Mutating an antibody Fv against an interleukin-17C-like protein

The target is an interleukin-17C-like protein from Syngnathinae, the pipefish and seahorse group, possibly just one domain of it. Its site is a largely hydrophobic stretch of strands and neighboring loops.

Target: MSRSFDSYVANMSLSPWSYKVSDVASRLPRVISYAHCLTSACLSYPSGGEDATLEVKPIKYQVLVLHRVPNRKPKSNSKKKRMKFRLETETITVGCTCIRHSV

Starting Fv: VH: QVHLQQSGAELLRPGTSVKMSCKASGYPFTLFAIGWTKQRPGHGLEWIGDIYPGDGKTNYNEKFKGKATLTADKSSSTAYMQFSSLTSEDSAIYYCARGIFASEDAFGMAYWGQGTSVTVSS VL: DIILTQDELSNPVTSGESVSISCRSSKSVLFEDEINLLNWFLQRPGQSPQLLIYLASFRHSGVSDRFSGSGSGTDFTLEISRVKAEDVGVYYCQQSLELPLTFGGGTKLEIK

Modelled complex:
Amino acid sequence: MSRSFDSYVANMSLSPWSYKVSDVASRLPRVISYAHCLTSACLSYPSGGEDATLEVKPIKYQVLVLHRVPNRKPKSNSKKKRMKFRLETETITVGCTCIRHSV
Amino acid sequence: QVHLQQSGAELLRPGTSVKMSCKASGYPFTLFAIGWTKQRPGHGLEWIGDIYPGDGKTNYNEKFKGKATLTADKSSSTAYMQFSSLTSEDSAIYYCARGIFASEDAFGMAYWGQGTSVTVSS
Amino acid sequence: DIILTQDELSNPVTSGESVSISCRSSKSVLFEDEINLLNWFLQRPGQSPQLLIYLASFRHSGVSDRFSGSGSGTDFTLEISRVKAEDVGVYYCQQSLELPLTFGGGTKLEIK
Repeated sequence: MSRSFDSYVANMSLSPWSYKVSDVASRLPRVISYAHCLTSACLSYPSGGEDATLEVKPIKYQVLVLHRVPNRKPKSNSKKKRMKFRLETETITVGCTCIRHSV
Repeated sequence: QVHLQQSGAELLRPGTSVKMSCKASGYPFTLFAIGWTKQRPGHGLEWIGDIYPGDGKTNYNEKFKGKATLTADKSSSTAYMQFSSLTSEDSAIYYCARGIFASEDAFGMAYWGQGTSVTVSS
Repeated sequence: DIILTQDELSNPVTSGESVSISCRSSKSVLFEDEINLLNWFLQRPGQSPQLLIYLASFRHSGVSDRFSGSGSGTDFTLEISRVKAEDVGVYYCQQSLELPLTFGGGTKLEIK
């Protein structure tokens, strides 16, 4: 039951973003929401044009996931599951920020 | 570092309301559920409900429907729980906790606040 | 509602020994035939609960490898090896298969 986020902060940011959904059937959690930066340059306030002295950078965060993977060489006991979970991390974008140009 | 800071102890009269807070830091607030749990001496732990701040979706233990109201303020990264019509049975420690995974389904509670003590006295 | 039953430990435990804590569920907590939605917590005296084991067998970050979880379906065990004074407290199991989420009654660990 994933929904669009209330995007007030995302839309009002000088480095705006939208939310997208990652849906991976073999992952727990199956559905992860993440941010997608809408512009490469920061917006100027109050004019709303681009500010060439600043650039947009995504804000990253590592989240815990489990992925279903095949069990290699299951034992002769056929009741053993053919799949198991592997603990992993995924890096997702959680928002966007403005930084000084790195030139 | 994930941290949940809860509001201070409350001493309240029967029939009043209380709203307690849970300020989150160190993680993307909108992407993890926050659950609330009641603990009374001799009664163990009772799950009250949870909220997914991203879209405000809530789940309530039927026992607490109409009693508890869960909300979240994304701009301050703060979850709230309001109790109405307080009785002595509401005297307890209340915990907030962040879910294990970045999901609206909590699957469990990984990081706990320090608890808010509520005392309802006649 | 899913009822989780935890037995009491009959005696305080000697430091350095191993202990097993059981949790029995009134209904299988196996999700999609693969994942047991059963978690373990420790609440030390005067502290908040802390997550030890999630999904029956995965240790939470920072939890000592002296703790291990096992079991499936309805019967679960938390093993604590080389018990230390810091392990004193109440151990709770908790299921996340169905709403309302429910906790076991707790198992108190004391060291003599």

Structures and binding outcomes here are all computed, and none has been tested experimentally. HC and LC mark the antibody's heavy and light chains, each numbered sequentially; residues without a prefix belong to the target.

At the start, HC CDR1 covers F5, S33, Y61, V63 and V94, while HC CDR3 meets L28, P29, V63 and L64. The LC reaches L66, R68, K81 and F85. Each mutant is made from the running best and compared with it.

HC F32->D with LC E34->Q is predicted to bind far more weakly. No reliable pose emerges. HC F32 lies against Y61 and V63, a poor setting for a carboxylate, and glutamine cannot keep the salt bridge from LC E34 to R68. Either loss could be responsible.

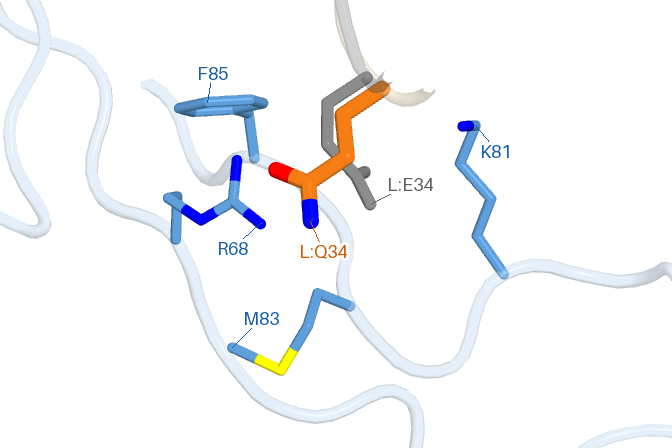
LC E34->Q overlaid on the earlier pose near R68, K81, M83 and F85, with the old side chain gray, the new one orange and target residues blue. Each close-up shows one of several predicted models, with close polar atoms joined by dashes; the text follows the consensus of the predictions, so the two can differ.

HC G54->L with LC F31->Y is predicted to bind more tightly, and becomes the running best. In HC CDR2, the glycine only grazes F5 and D6, whereas leucine rests against Y19. The LC CDR1 tyrosine brushes L28, where phenylalanine had no lasting contact. Added hydrophobic contact plausibly helps, though the two mutations cannot be separated.

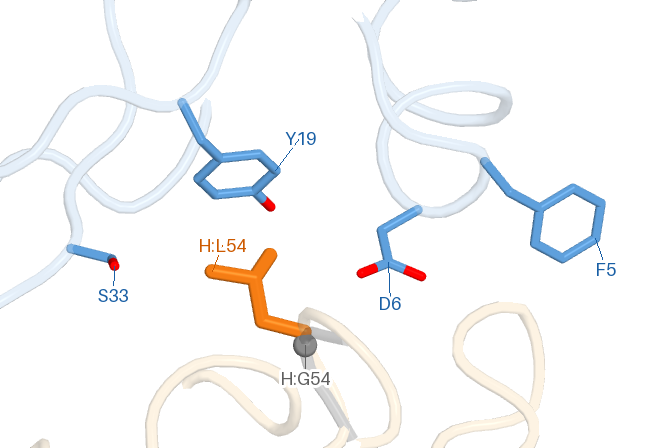
HC G54->L with F5, D6, Y19 and S33.

The pair HC L54->M and LC E32->N is computed to be strongly unfavorable. The model cannot place it with confidence. Methionine is a more flexible partner for Y19, and neutral asparagine gives up a salt bridge that LC E32 makes with R68 in the running best.

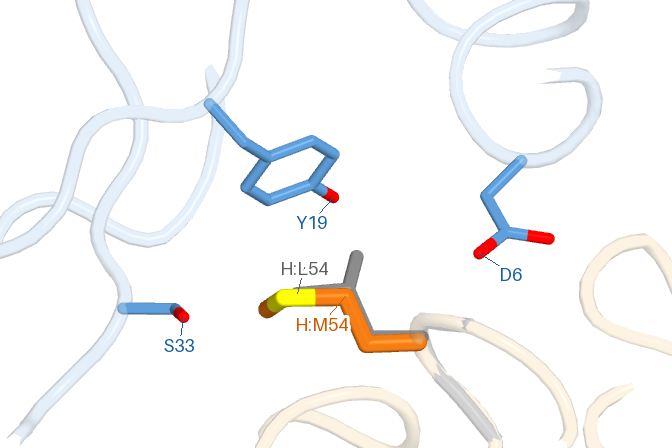
HC L54->M overlaid on the earlier pose near D6, Y19 and S33.

For HC A106->L with LC D33->E, much weaker binding is predicted. No dependable pose is found. Neither position, in HC CDR3 and LC CDR1, holds a steady target contact in the running best, so contacts do not explain this.

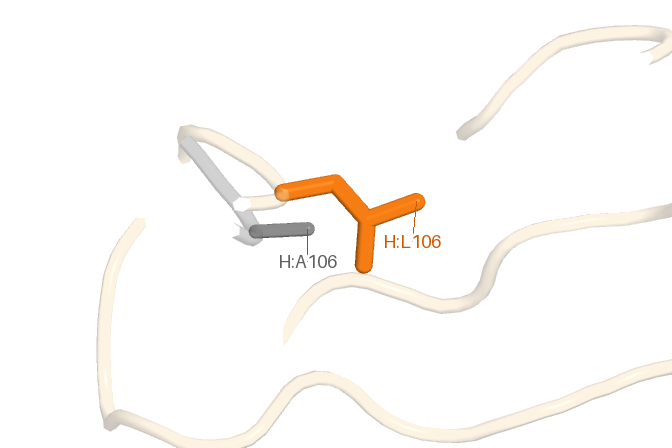
HC A106->L overlaid on the earlier pose, with no target residue close enough to draw.

Combining HC I100->L, HC A106->L and LC D33->E is computed to be very unfavorable. The Fv docks differently. HC I100 had skimmed L64, but its replacement lies against Y45, while HC L106 grazes R3 and LC E33 stays uninvolved. These new contacts apparently make a poor substitute for the original site.

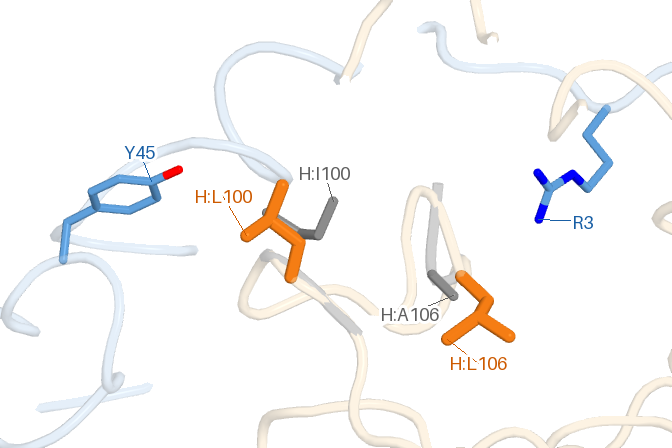
HC I100->L and HC A106->L near R3 and Y45, with the old binder overlaid on the new pose.

The mutant with HC Y27->R, HC Y52->H and LC Y31->H is predicted to bind far more weakly. Its placement is uncertain. The three tyrosines had lain against Y61, lightly against S33 and lightly against L28, respectively, and the more polar replacements may suit those surfaces less well.

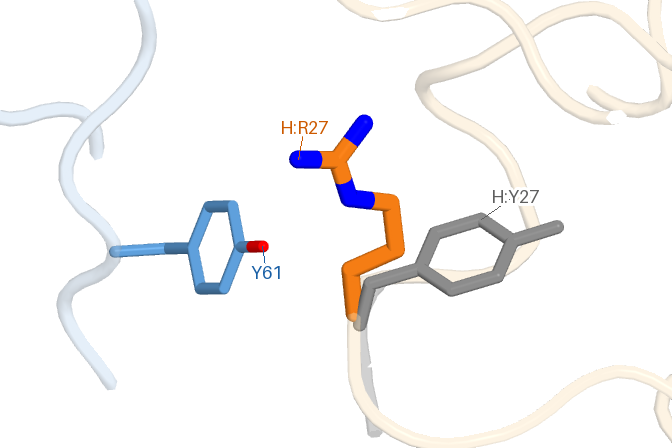
HC Y27->R overlaid on the earlier pose beside Y61.

Together, HC T30->A, HC D55->S and LC N36->S are computed to be favorable, giving a new running best. HC A30 grazes Y19 just as threonine did, and the other two positions have no steady contact before or after. Smaller side chains or one less negative charge might help, but the contacts offer no explanation.

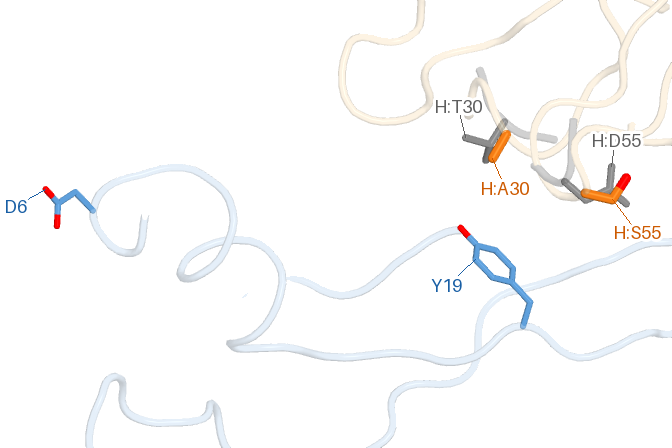
HC T30->A and HC D55->S with D6 and Y19.

HC L31->S plus HC I100->R is predicted to bind much more weakly. No trustworthy pose results. HC L31 spans Y19, S33 and V94, which serine is probably too small to do, and arginine brings a charge close to hydrophobic L64.

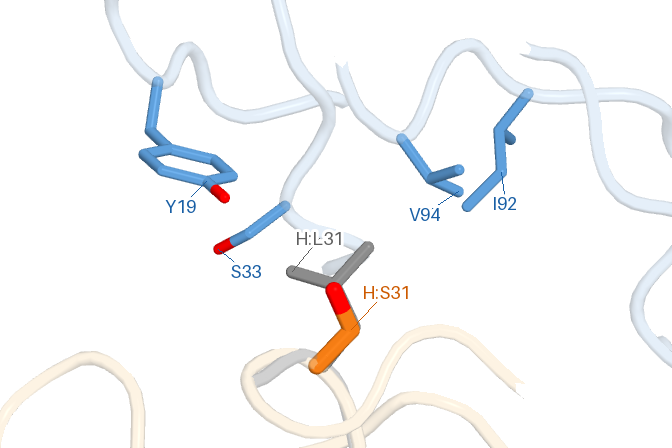
HC L31->S overlaid on the earlier pose near Y19, S33, I92 and V94.

On the present background, HC A106->L with LC D33->E is predicted to bind more tightly, and is carried forward. Neither position contacts the target steadily, before or after. Elsewhere, HC F101 gains V65 and LC E34 loses M83, suggesting an indirect adjustment of the loops. The same pair scored as strongly unfavorable before HC A30, HC S55 and LC S36 arrived, so its predicted effect seems to depend on context.

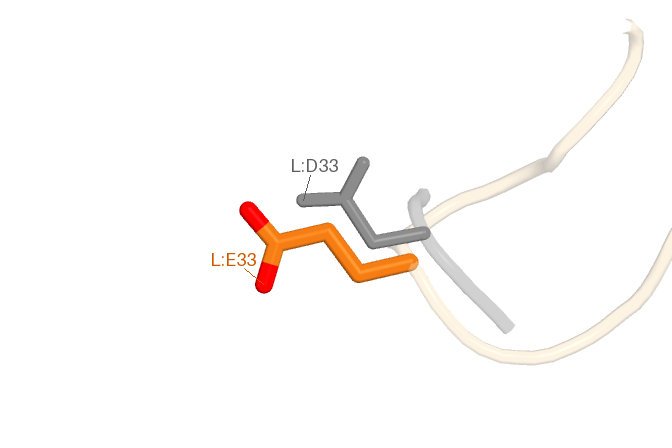
LC D33->E, with no target residue close enough to draw.

HC Y52->F with LC S57->E leaves predicted binding about unchanged, and the running best stays. Either ring just brushes S33, so the hydroxyl appears dispensable. LC position 57, in CDR2, has no lasting contact as serine or glutamate.

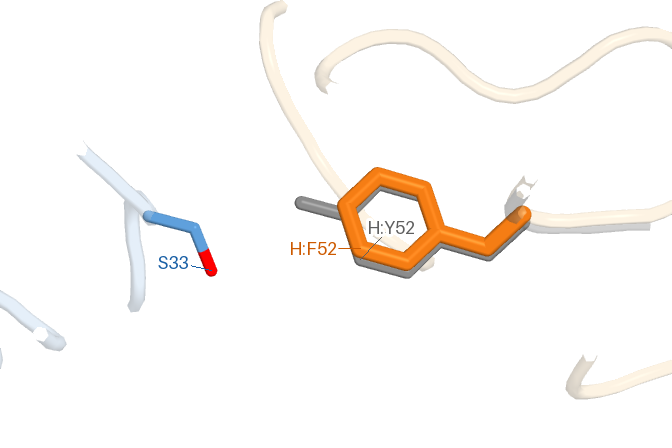
HC Y52->F beside S33.

Pairing HC F32->Y with LC Y31->K is computed to be highly unfavorable. The pose is left unresolved. The added hydroxyl may fit poorly against Y61 and V63, and lysine removes a ring that by now sits firmly against L28.

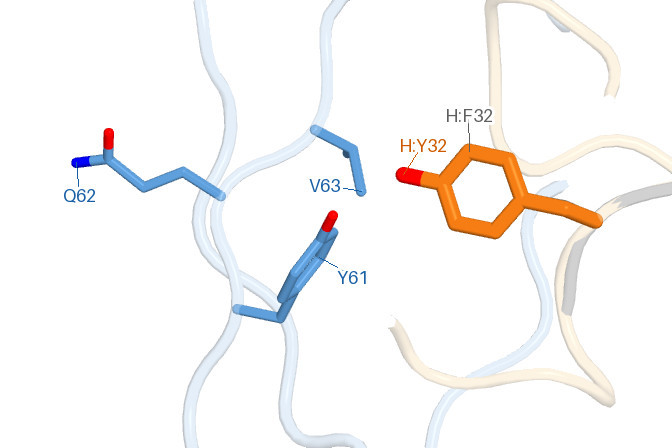
HC F32->Y overlaid on the earlier pose near Y61, Q62 and V63.

With LC I35->V, LC L37->F and LC S57->E, the Fv is predicted to bind far more weakly. It has no convincing pose. Valine shortens the side chain that meets F85, and phenylalanine adds bulk at a position without steady target contact. Since LC E57 was tolerated earlier, these two are the likelier causes.

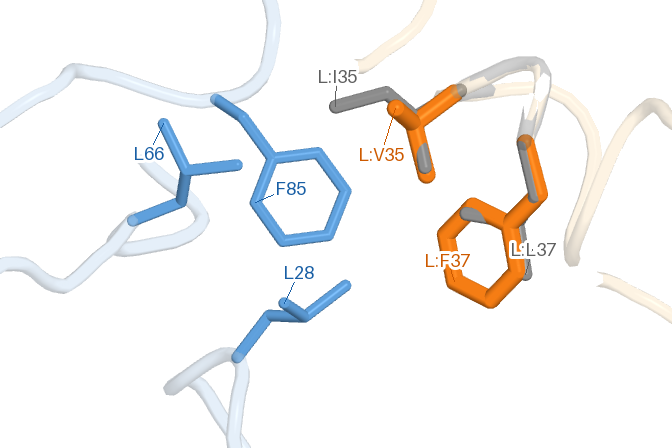
LC I35->V and LC L37->F overlaid on the earlier pose near L28, L66 and F85.

HC L31->K, HC F101->P and LC Y31->F together are computed to be strongly unfavorable. The complex cannot be modelled reliably. Lysine puts a charge by Y19, S33 and V94, and proline removes the ring spanning L28, P29, L64 and V65. The LC mutation, next to L28, restores the starting residue and is chemically the mildest.

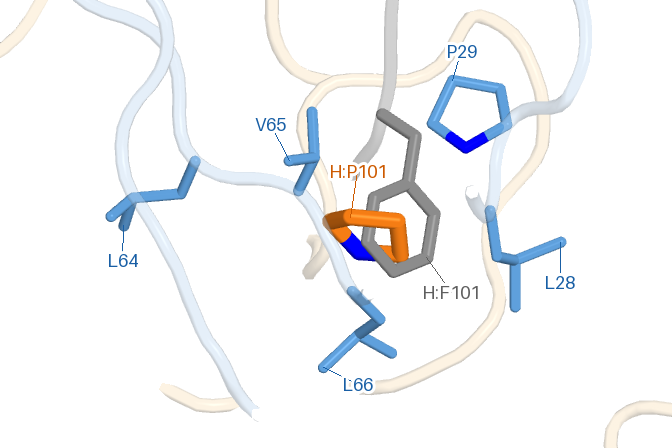
HC F101->P with L28, P29, L64, V65 and L66.

Much weaker binding is predicted for HC Y27->R with HC F101->N. Arginine keeps the contact with Y61 and adds a hydrogen bond to it. Asparagine, however, only skims P29 and L64 and loses L28 and V65. HC F107 picks up P29, but the missing HC F101 ring probably outweighs both gains.

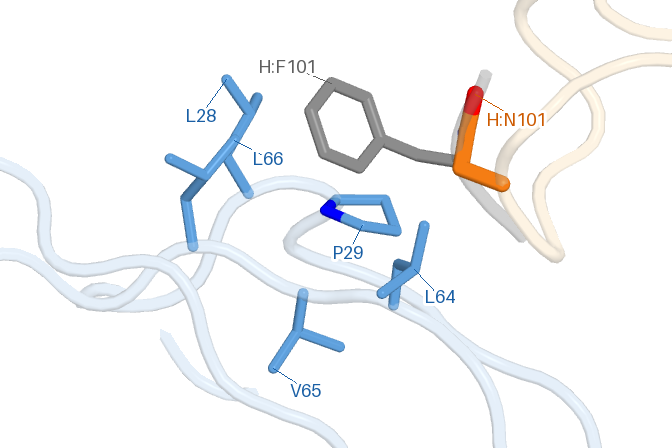
HC F101->N with L28, P29, L64, V65 and L66.

The combination of HC Y27->N, HC L31->T and HC F101->S is computed to be very unfavorable. No clear pose is obtained. Small polar side chains replace the partners of Y61, of Y19 and V94, and of the patch around L64, likely leaving too little hydrophobic contact.

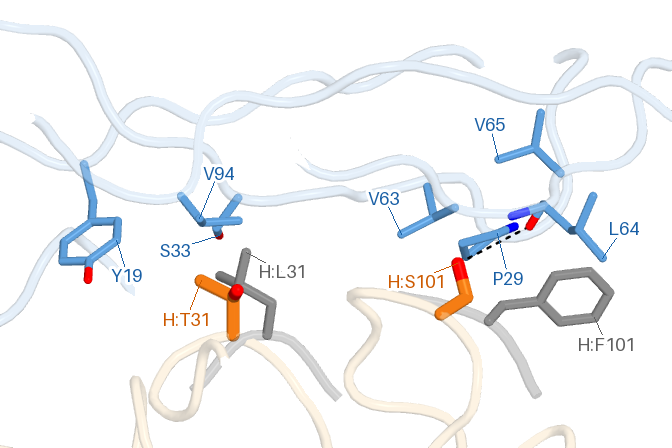
HC F101->S and HC L31->T with Y19, P29, S33, V63, L64, V65 and V94.

HC F101->Y with HC F107->Y is predicted to bind far more weakly. Its position on the target is uncertain. Both phenylalanines meet L28, and HC F101 also covers P29, L64 and V65. The rings remain, so a hydroxyl on one or both may be crowded or buried without a partner.

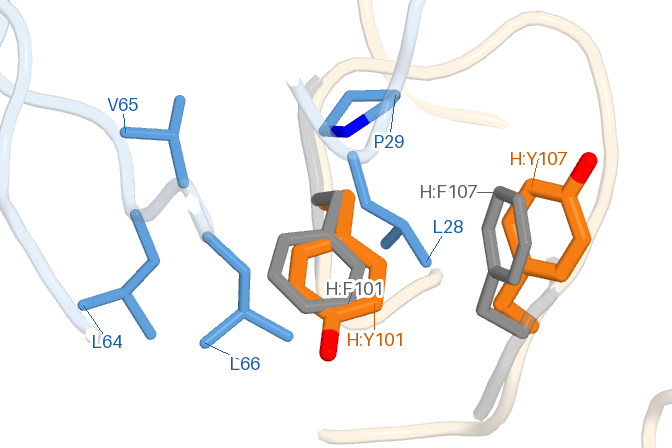
HC F101->Y and HC F107->Y overlaid on the earlier pose near L28, P29, L64, V65 and L66.

Introducing HC L54->E and LC L55->E is computed to be highly unfavorable. No credible pose appears. The leucines lie against Y19 and lightly against L66, respectively, and carboxylates would probably be costly to bury there.

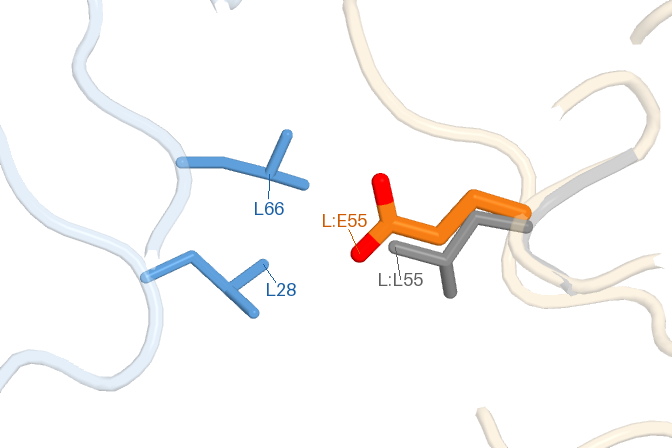
LC L55->E overlaid on the earlier pose near L28 and L66.

The best design overall carries HC T30->A, HC G54->L, HC D55->S, HC A106->L, LC F31->Y, LC D33->E and LC N36->S. It is predicted to bind far more tightly than the start, with a confidently modelled interface.

Final Fv: VH: QVHLQQSGAELLRPGTSVKMSCKASGYPFALFAIGWTKQRPGHGLEWIGDIYPLSGKTNYNEKFKGKATLTADKSSSTAYMQFSSLTSEDSAIYYCARGIFASEDLFGMAYWGQGTSVTVSS VL: DIILTQDELSNPVTSGESVSISCRSSKSVLYEEEISLLNWFLQRPGQSPQLLIYLASFRHSGVSDRFSGSGSGTDFTLEISRVKAEDVGVYYCQQSLELPLTFGGGTKLEIK

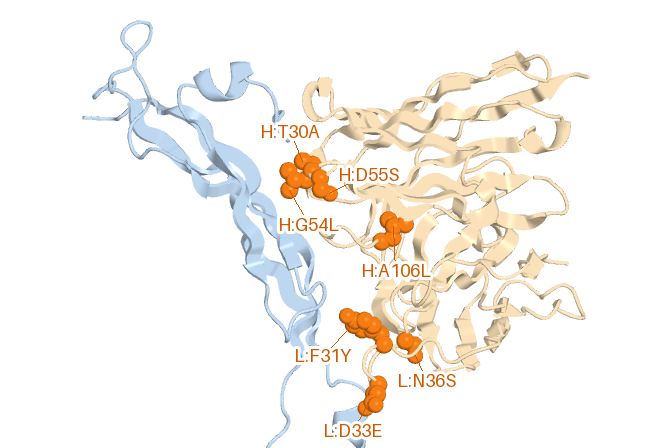
The final complex, with the target pale blue, the binder pale orange and side chains that differ from the start as orange spheres.

The predictions favor broad hydrophobic coverage of this target, although every mutant combined mutations, so single-position preferences are inferred. The L28, P29, L64 and V65 patch suits phenylalanine at HC 101, with HC F107 and LC Y31 also on L28. Y61 and V63 suit the ring of HC F32, with HC Y27 and HC P28 alongside Y61. Leucines at HC 31 and HC 54 cover Y19, the former also reaching V94. LC I35 meets F85, and LC F58 meets L66 and L87.

Charge is favored where it has a partner: LC E32 and LC E34 with R68, and framework HC K74 with D6. The predictions argue against shrinking the hydrophobic anchors, making them charged or polar, adding hydroxyls to the contacting HC phenylalanines, or neutralizing the glutamates at R68. Positions with little direct contact leave more room for change, but their computed effects can reverse with the surrounding sequence.